# Changes to an antibody Fv against an SseB domain protein

The target is the SseB protein N-terminal domain-containing protein from Planctomycetia: MSDSTPNVHEAINNGDVPDIHSKILASEFILLSTSKAGENEEENVGALTAELEDVEVLIAFTSEENAKAFVDEMDDLFAEDESVDGILVNGSAMLEYMPDGYGLLLDPELEPCSLMKPDVTASVLALQN

The starting Fv, numbered sequentially along its heavy (H:) and light (L:) chains, is: VH: DVQLQESGPGLVKPSQSLSLTCSVTGYSKLSLYRWNWIRQFPGNKLEWMGYIRFDGIIYYNPSLKNRVSITRDTSKNQFFLKLNSVTAEDTARYYCTRVRGKKSYWGQGTLVTVSA VL: DIVMTQSQKFMSTSVGDRVSITCKASQNINNKLAWYQQKPGQSPKLLIYSASNRHTGVPDRFTGSGSGTDFTLTINNMKSEDLADYFCQQSYSLPYTFGAGTKLELK

The two are predicted to dock like this:
Amino acid sequence: MSDSTPNVHEAINNGDVPDIHSKILASEFILLSTSKAGENEEENVGALTAELEDVEVLIAFTSEENAKAFVDEMDDLFAEDESVDGILVNGSAMLEYMPDGYGLLLDPELEPCSLMKPDVTASVLALQN
Amino acid sequence: DVQLQESGPGLVKPSQSLSLTCSVTGYSKLSLYRWNWIRQFPGNKLEWMGYIRFDGIIYYNPSLKNRVSITRDTSKNQFFLKLNSVTAEDTARYYCTRVRGKKSYWGQGTLVTVSA
Amino acid sequence: DIVMTQSQKFMSTSVGDRVSITCKASQNINNKLAWYQQKPGQSPKLLIYSASNRHTGVPDRFTGSGSGTDFTLTINNMKSEDLADYFCQQSYSLPYTFGAGTKLELK
């Protein structure tokens, strides 16, 4: 029932672009949205990203359990007036959401954790037609 | 093993700006961090000055927000503090810190003296 | 701003004693409190996070307790290497704030 999650991480680690694309399309992901109380939540809705050493990435999770584990572990990193919400997306929708030039960081602070670099991400997106 | 190293001038004249650099080594490539500037005055009082978070969001202590700026160079894994219009009351030991989860790691601090 | 009050600026103690250092928050901060130890010439080191959880490598003679507004750091069987300044810090809301510190000294 849950066979797709380990396969996505392995595909990313192998750098096999067609396999990554296929595995992502077969999967669902959780994105995290942050917003501040007192600001227009509609205008501030956006998926959580990170600036790593030399790349920018979209943060995504392979399960609701992983997303919750991350939020629980990292709860002191968010301001009290920030809300953090999980958004379930299918793999196709996640790929369409990807900002230009971004990579994907999958299940950060957890095991397994995978980075899909921007170049690989661009190659995967090229398969989307 | 994470290491943080503060650097910058130790003496600054009143009304000028102080600028400090925090250089970070020994980090995990895939870990998500929050970086803070904290200062300690003579008499040991600690003041949180602000942070920059892994997603680029910056928060400043309101008592300082018109004078303080925090920036970051992601390619060098460095982040920076600038404090404008300093007075003798800004004399302190300045620390950069890194937080991952609920755990913090501190640099050794650098003393900045504001004097004519 | 949340004010963190450590009413004891100095405490005289002896090796082997049980020492309690208090910290009071000006409003409810749940369990979002950390305790730091600072020895002369060193930077602060995290001892306790989330009010009661010991950081890795912290001896079990250090115990954090409390929630809401009243917090205590307890040192059982005080040792000479425990002589230091101790600070509480809240991470409940910005700006983060520290207590003024408590210095442990030998009698």
């Amino acid at each position: 029932m849950s066979d797709s999650t380990p396969n996505v991480h392995e595909a990313i680690n192998n750098g096999d672009v067609p396999d990554i694309h296929s595995k992502i399309l077969a999967s669902e992901f959780i994105l995290l949205s942050t917003s501040k109380a007192g600001e227009n939540e509609e205008e501030n809705v956006g998926a959580l990203t990170a600036e790593l050493e030399d790349v920018e990435v979209l943060i995504a999770f392979t399960s609701e359990e992983n997303a919750k584990a991350f939020v629980d572990e990292m709860d002191d990193l968010f301001a009290e007036d920030e809300s953090v919400d999980g958004i379930l997306v299918n793999g196709s929708a996640m790929l369409e959401y990807m900002p230009d030039g971004y990579g994907l960081l999958l299940d950060p602070e957890l095991e397994p954790c995978s980075l899909m670099k921007p170049d690989v991400t661009a190659s995967v997106l090229a398969l989307q037609n | 093993d994470v290491q943080l190293q503060e650097s910058g001038p130790g003496l600054v004249k009143p009304s000028q700006s102080l600028s400090l650099t925090c250089s970070v080594t020994g980090y995990s490539k895939l870990s998500l961090y929050r970086w803070n500037w904290i200062r300690q005055f003579p008499g040991n009082k600690l003041e949180w000055m602000g942070y920059i978070r892994f997603d680029g969001i910056i928060y400043y202590n309101p008592s300082l927000k018109n004078r303080v700026s925090i920036t970051r160079d992601t390619s060098k894994n460095q982040f920076f503090l600038k404090l404008n219009s300093v007075t003798a009351e800004d004399t302190a030991r300045y620390y950069c810190t890194r937080v991952r989860g609920k755990k913090s790691y501190w640099g050794q601090g650098t003393l900045v003296t504001v004097s004519a | 701003d949340i004010v963190m009050t450590q009413s004891q600026k100095f405490m005289s103690t002896s090796v082997g004693d049980r020492v309690s250092i208090t910290c009071k928050a000006s409003q409810n901060i749940n369990n979002k409190l950390a305790w730091y130890q600072q020895k002369p010439g060193q930077s602060p080191k995290l001892l306790i996070y989330s009010a009661s959880n010991r950081h890795t490598g912290v001896p079990d003679r250090f115990t954090g307790s409390g929630s809401g507004t009243d917090f205590t750091l307890t040192i059982n069987n005080m040792k000479s290497e425990d002589l230091a300044d101790y600070f509480c810090q809240q991470s409940y809301s910005l700006p983060y704030t520290f207590g003024a510190g408590t210095k442990l000294e030998l009698k």

All structures and binding outcomes here come from computation, and none has been measured.

## H:L30T

Is H:L30T predicted to improve binding, or is it a liability?

Result: Neither; it is predicted to be neutral. In CDR-H1, leucine rests against target C113 and L115, while the smaller threonine meets target L105. One contact seems to compensate for the others, and the starting design stays.

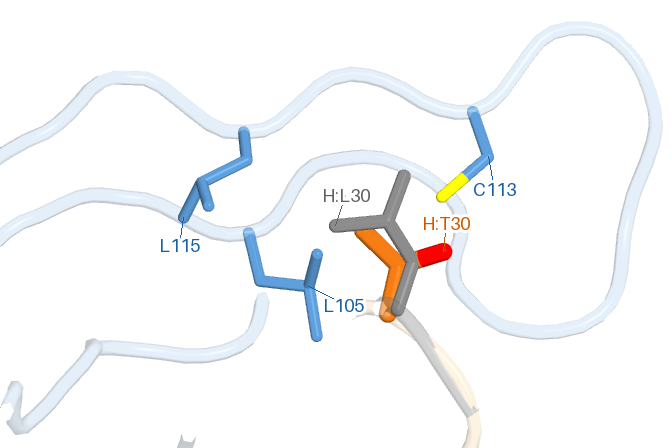
H:L30T is shown with the old side chain in gray, the new one in orange, and target L105, C113 and L115 in blue. Throughout, dashed lines are the polar contacts of just the one model drawn; some don't hold up in repeat predictions, and the text doesn't count them.

## H:L32K

For predicted binding, is the H:L32K variant an upgrade or a downgrade?

Result: A large predicted downgrade. This CDR-H1 leucine lies against target F70 and P108, and a backbone hydrogen bond links it to target E109. With lysine, the Fv cannot be placed reliably. A charge is probably costly on so hydrophobic a patch.

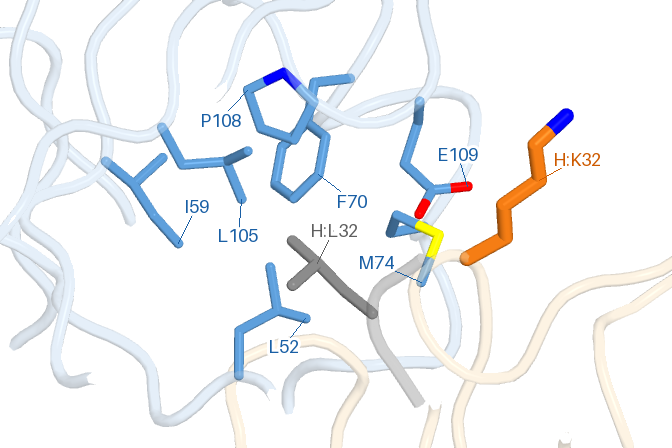
H:L32K is shown near target F70, P108 and E109.

## H:L30T + H:G101S

Compared with the best design so far, does H:L30T + H:G101S improve modelled binding?

Result: No, modelled binding is on a par. H:T30 again trades target C113 and L115 for L105. In CDR-H3, glycine only grazes target E73, M74, D76 and L77, whereas serine hydrogen-bonds to E73. That bond brings no evident net gain, and the pair is set aside.

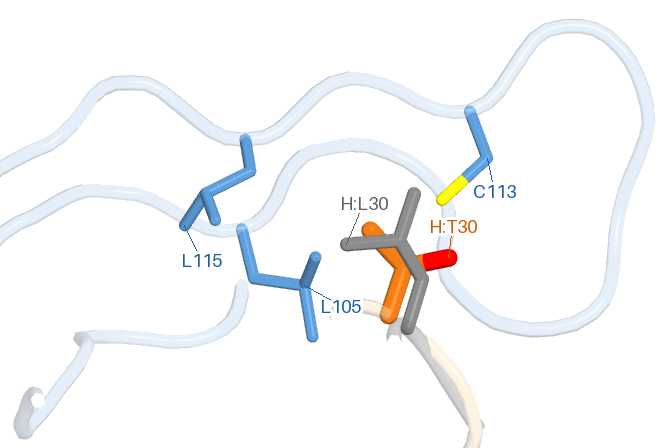
The H:L30T change in this pair appears with target L105, C113 and L115.

## H:L30T + H:R100H

How does H:L30T + H:R100H change predicted affinity?

Result: It probably raises it. H:T30 meets target L105 as before. In CDR-H3, the arginine's salt bridge to target E109 gives way to a histidine that lies against E109 and hydrogen-bonds to it. Since H:L30T alone is neutral, the gain points to histidine, at least alongside threonine. Its compact ring may fit better than a long, flexible arginine. Both changes are carried forward.

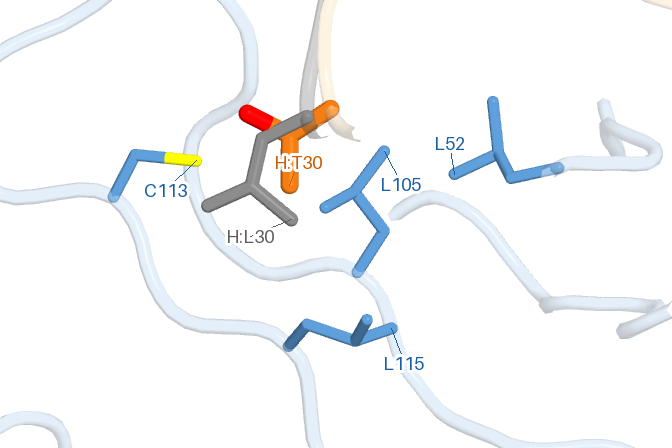
The H:L30T change in this pair appears with target L52, L105, C113 and L115.

## H:R53K

Does H:R53K improve computed binding, or is it a liability?

Result: It is a predicted liability. This CDR-H2 arginine hydrogen-bonds to the backbone of target L77, presses against L77 and F78, and forms a salt bridge with target E82. Lysine hardly reaches L77 or E82, and H:R34 and H:V99 also lose contact with target L77. Charge alone seems insufficient without arginine's reach and multiple hydrogen-bond donors.

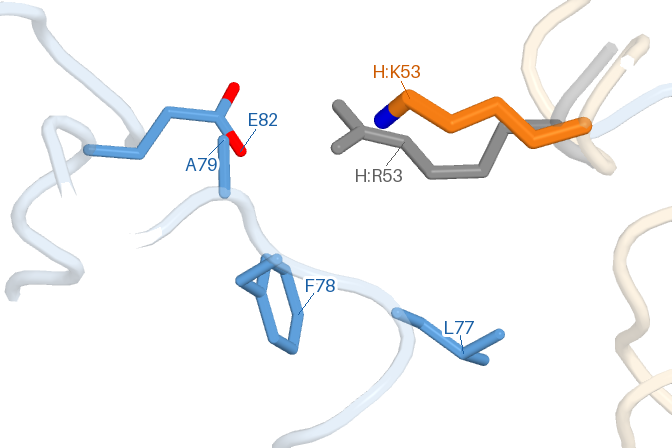
H:R53K is shown beside target L77, F78 and E82.

## H:K29R

Is the H:K29R variant an upgrade or a downgrade for modelled binding?

Result: Neither; the prediction is a sideways move. Arginine adds contact between CDR-H1 and target E53 but, like lysine, puts a positive charge near target K117. The similar electrostatics may explain the similar outcome. H:K29 stays.

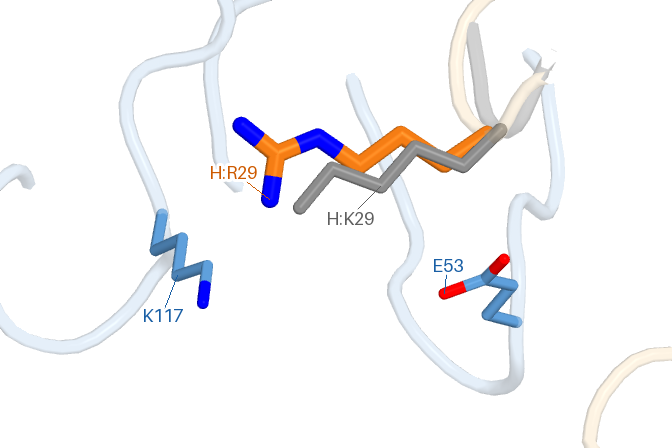
H:K29R is shown with target E53 and K117.

## H:R34M

Is H:R34M expected to bind better than the best design so far?

Result: Yes, predicted binding improves. This CDR-H1 arginine touches target L77 and hydrogen-bonds to the backbone of target D76. Methionine keeps only the L77 contact, which suggests that a nonpolar neighbour for that leucine is worth more than the bond. Elsewhere, H:V99 leaves target L77, and H:K29 is no longer close to target K117, perhaps easing repulsion. H:R34M is carried forward.

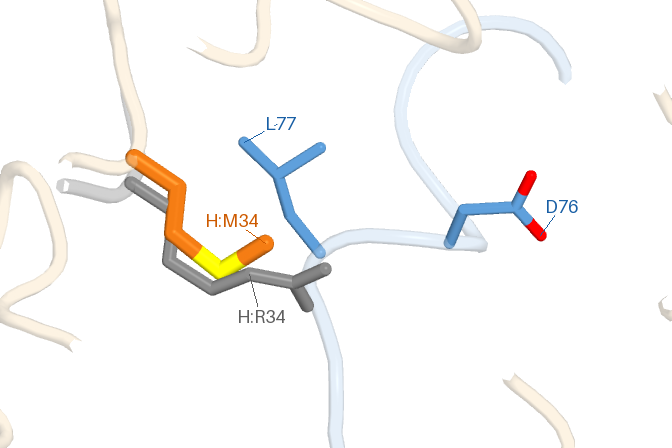
H:R34M is shown next to target D76 and L77.

## H:L32F

What does H:L32F do to predicted affinity?

Result: It probably lowers it sharply. Leucine now nestles among target F70, L105 and P108, keeping the backbone bond to target E109. Phenylalanine yields no trustworthy model of the complex. Being hydrophobic is apparently not enough here, and the rigid ring may be too bulky.

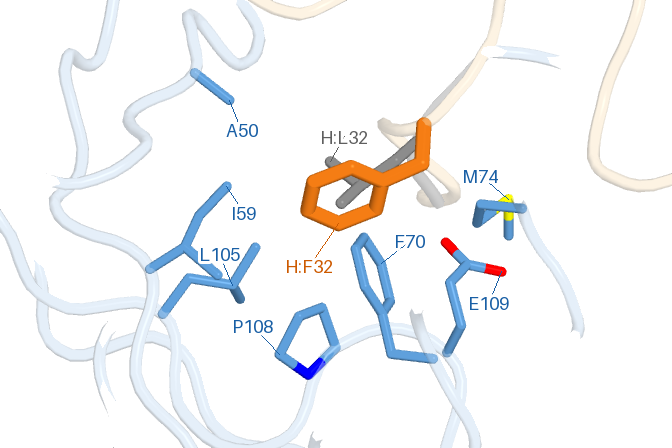
H:L32F is shown among target F70, L105, P108 and E109.

## H:K29I

Does H:K29I help modelled binding, or is it a liability?

Result: It is a severe liability in the prediction. Lysine at this stage rests on target E53, and with isoleucine no convincing binding arrangement emerges. As arginine is tolerated, a long, positive side chain may suit this acidic neighbour, though one contact hardly explains so large a drop.

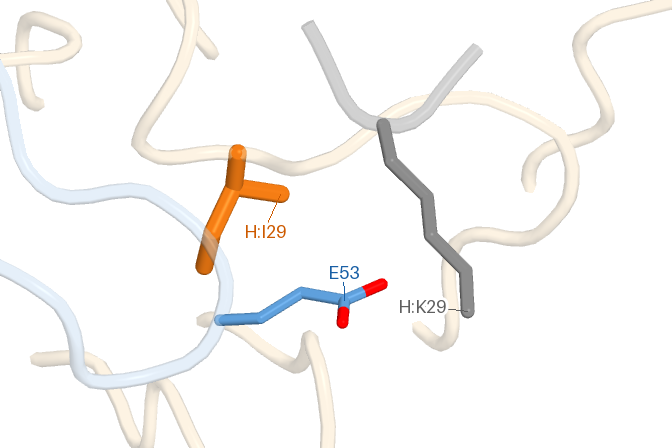
H:K29I is overlaid on the earlier design's pose, beside target E53.

## H:F54M

For computed binding, is the H:F54M variant an upgrade or a downgrade?

Result: A steep computed downgrade. This CDR-H2 phenylalanine sits among target L48, A50, I59 and L77. Methionine preserves the backbone-to-backbone hydrogen bond with target E51 but misses I59, so the broad ring probably fills this hydrophobic site better.

Other contacts suffer too. H:R53 loses its bond to target L77 and its contact with F78, H:K102 loses a salt bridge to target D76, and H:D73 approaches the like-charged target D54.

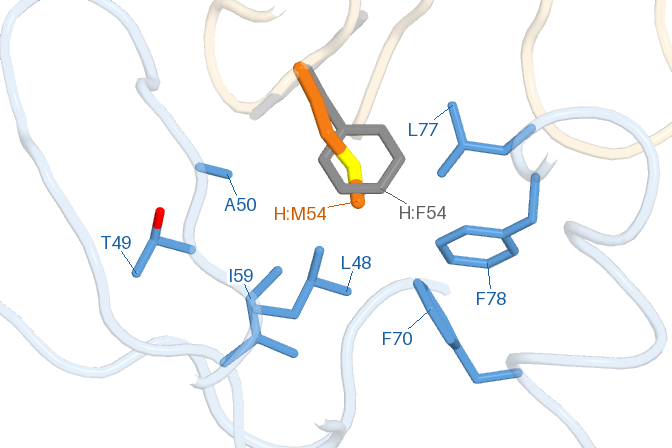
H:F54M is shown among target L48, A50, I59 and L77.

## H:S31V

Does H:S31V improve predicted binding over the best design so far?

Result: No, predicted binding declines. Serine and valine both only brush target L52 and E109 from CDR-H1, so their own contacts do not explain it. Nearby H:Y27 loses a hydrogen bond to target E53, possibly because the branched valine shifts the loop.

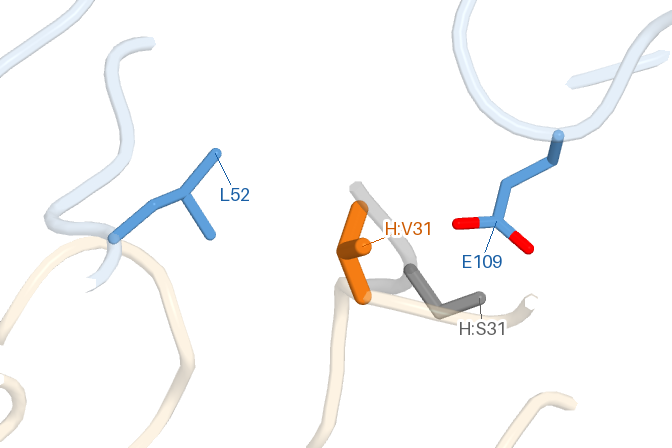
H:S31V is shown with target L52 and E109.

## H:L32R

How does H:L32R affect expected affinity?

Result: It probably lowers it greatly. Leucine fits against target F70, L105 and P108, but arginine leaves the Fv without a dependable placement. Together with lysine and phenylalanine, this suggests that the site needs both modest size and nonpolar character.

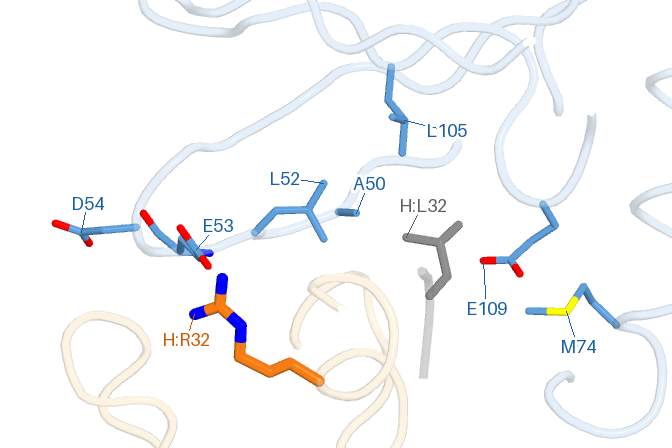
H:L32R is overlaid on the earlier design's pose, near target L52, M74, L105 and E109.

## H:R53M

Is H:R53M a benefit to predicted binding, or a liability?

Result: It is a predicted liability. Methionine only skims target L77 and cannot reproduce arginine's backbone bond there or its salt bridge to target E82. Contacts with target F78, L48 and L105 are also lost or reduced. H:H100 gains contact with target L77 and H:K103 a salt bridge to target E109, but these apparently do not compensate.

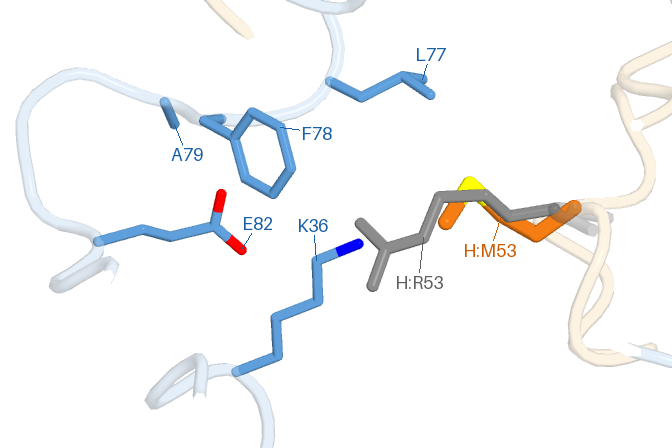
H:R53M is shown near target K36, L77, F78 and E82.

## H:F54M + H:G101Y

Is the H:F54M + H:G101Y variant a step up or down in modelled binding?

Result: A long step down in the model. Methionine again misses target I59, although it now reaches target F70. Tyrosine lies against target D75, replacing glycine's faint contacts, while H:Y27 releases target E53 and H:R53 leaves target F78. H:F54M alone already causes a large predicted loss, so the tyrosine's own effect is unclear.

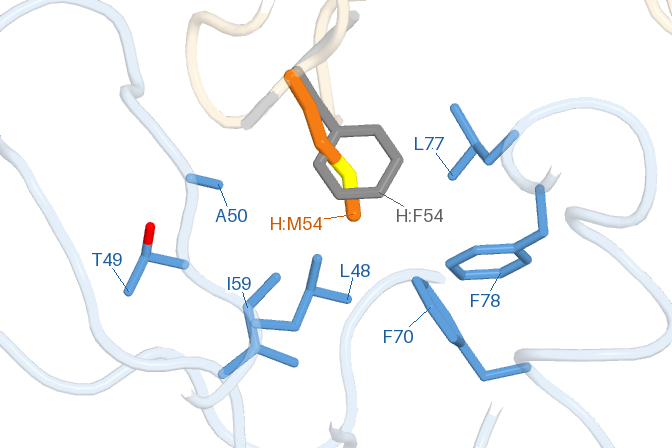
The H:F54M change in this pair appears with target L48, A50, I59, F70 and L77.

## H:R53F

Against the best design so far, does H:R53F have better computed binding?

Result: No, computed binding falls greatly. Phenylalanine still touches target L77 but gives up the backbone bond, the F78 contact and the E82 salt bridge. H:D55 also leaves target L48 and H:T74 leaves target E51, despite new contacts elsewhere with target M74 and D75. All three replacements for H:R53 lose its polar bonds, suggesting that these help seat the loop.

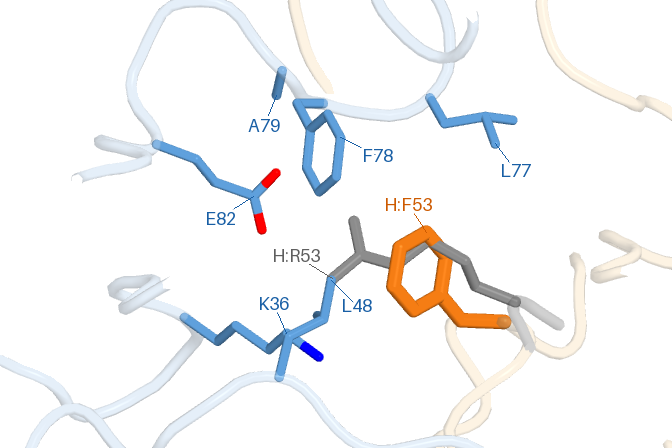
H:R53F is shown near target L48, L77, F78 and E82.

## H:G101S

How does H:G101S change modelled affinity?

Result: It probably raises it. Glycine scarcely meets target E73, M74 and L77, while serine sits against target D76 and hydrogen-bonds to it. H:R98 gains a salt bridge to the same aspartate, H:Y33 bonds to the backbone of target E51, and H:L32 trades target L105 for I59. H:Y27 loses its hold on target E53.

Earlier, alongside H:L30T, this serine bonds to target E73 with no predicted gain. Its value therefore seems to depend on its surroundings, which now include H:M34 and H:H100. The change is carried forward.

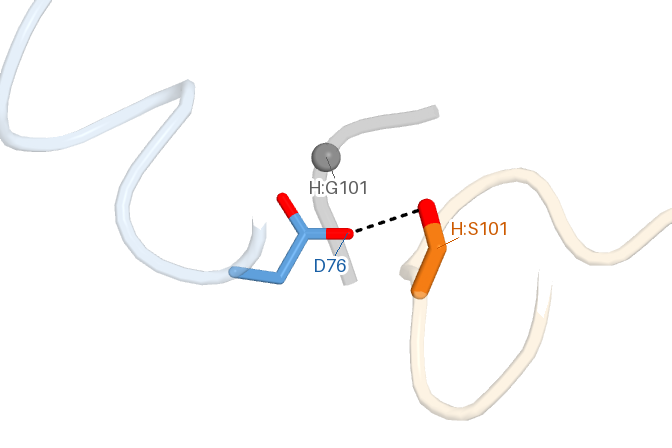
H:G101S is shown by target D76, with the earlier binder overlaid on the new pose.

## The resulting design

The best design overall is H:L30T + H:R34M + H:R100H + H:G101S. It is predicted to bind far better than the starting Fv, and its interface is modelled with confidence.

Its sequence is: VH: DVQLQESGPGLVKPSQSLSLTCSVTGYSKTSLYMWNWIRQFPGNKLEWMGYIRFDGIIYYNPSLKNRVSITRDTSKNQFFLKLNSVTAEDTARYYCTRVHSKKSYWGQGTLVTVSA VL: DIVMTQSQKFMSTSVGDRVSITCKASQNINNKLAWYQQKPGQSPKLLIYSASNRHTGVPDRFTGSGSGTDFTLTINNMKSEDLADYFCQQSYSLPYTFGAGTKLELK

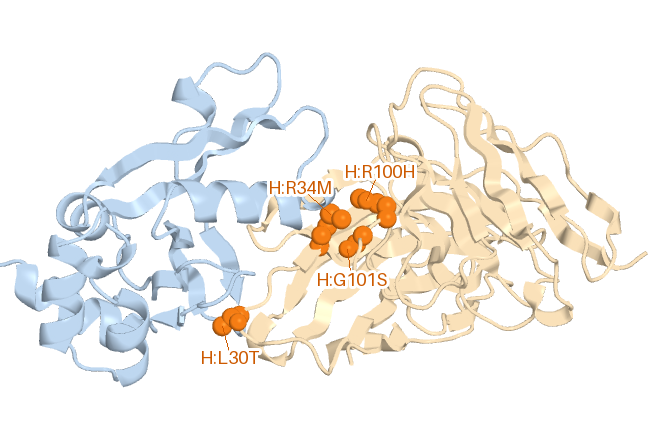
The whole complex shows the target in pale blue and the binder in pale orange, with the changed side chains as orange spheres.

## What does this target want from a binder?

The predictions favor two hydrophobic anchors of particular shapes: leucine at H:32 against target I59, F70 and P108, and phenylalanine at H:54 against target L48, A50, I59 and L77. Beside them, they favor arginine at H:53, which reaches both the backbone of target L77 and the charge of target E82, and nonpolar methionine at H:34 next to target L77.

Around this core, the target's acidic residues meet polar or positive partners. H:S101 and H:R98 hold target D76, H:K102 pairs with target E73, and L:K32 with target D75. Framework residues H:R72 and H:T74 engage target E51. Of these positions, only H:101 is varied, and its serine helps only in the later setting. Histidine is favored over arginine at H:100, although it makes no clear contact in the final model. H:30 accepts leucine or threonine, and H:29 lysine or arginine.

The predictions disfavor positive charge or a bulky ring at H:32, methionine at H:54, and lysine, methionine or phenylalanine at H:53. They also argue against the branched hydrophobic side chains tried at H:29 and H:31.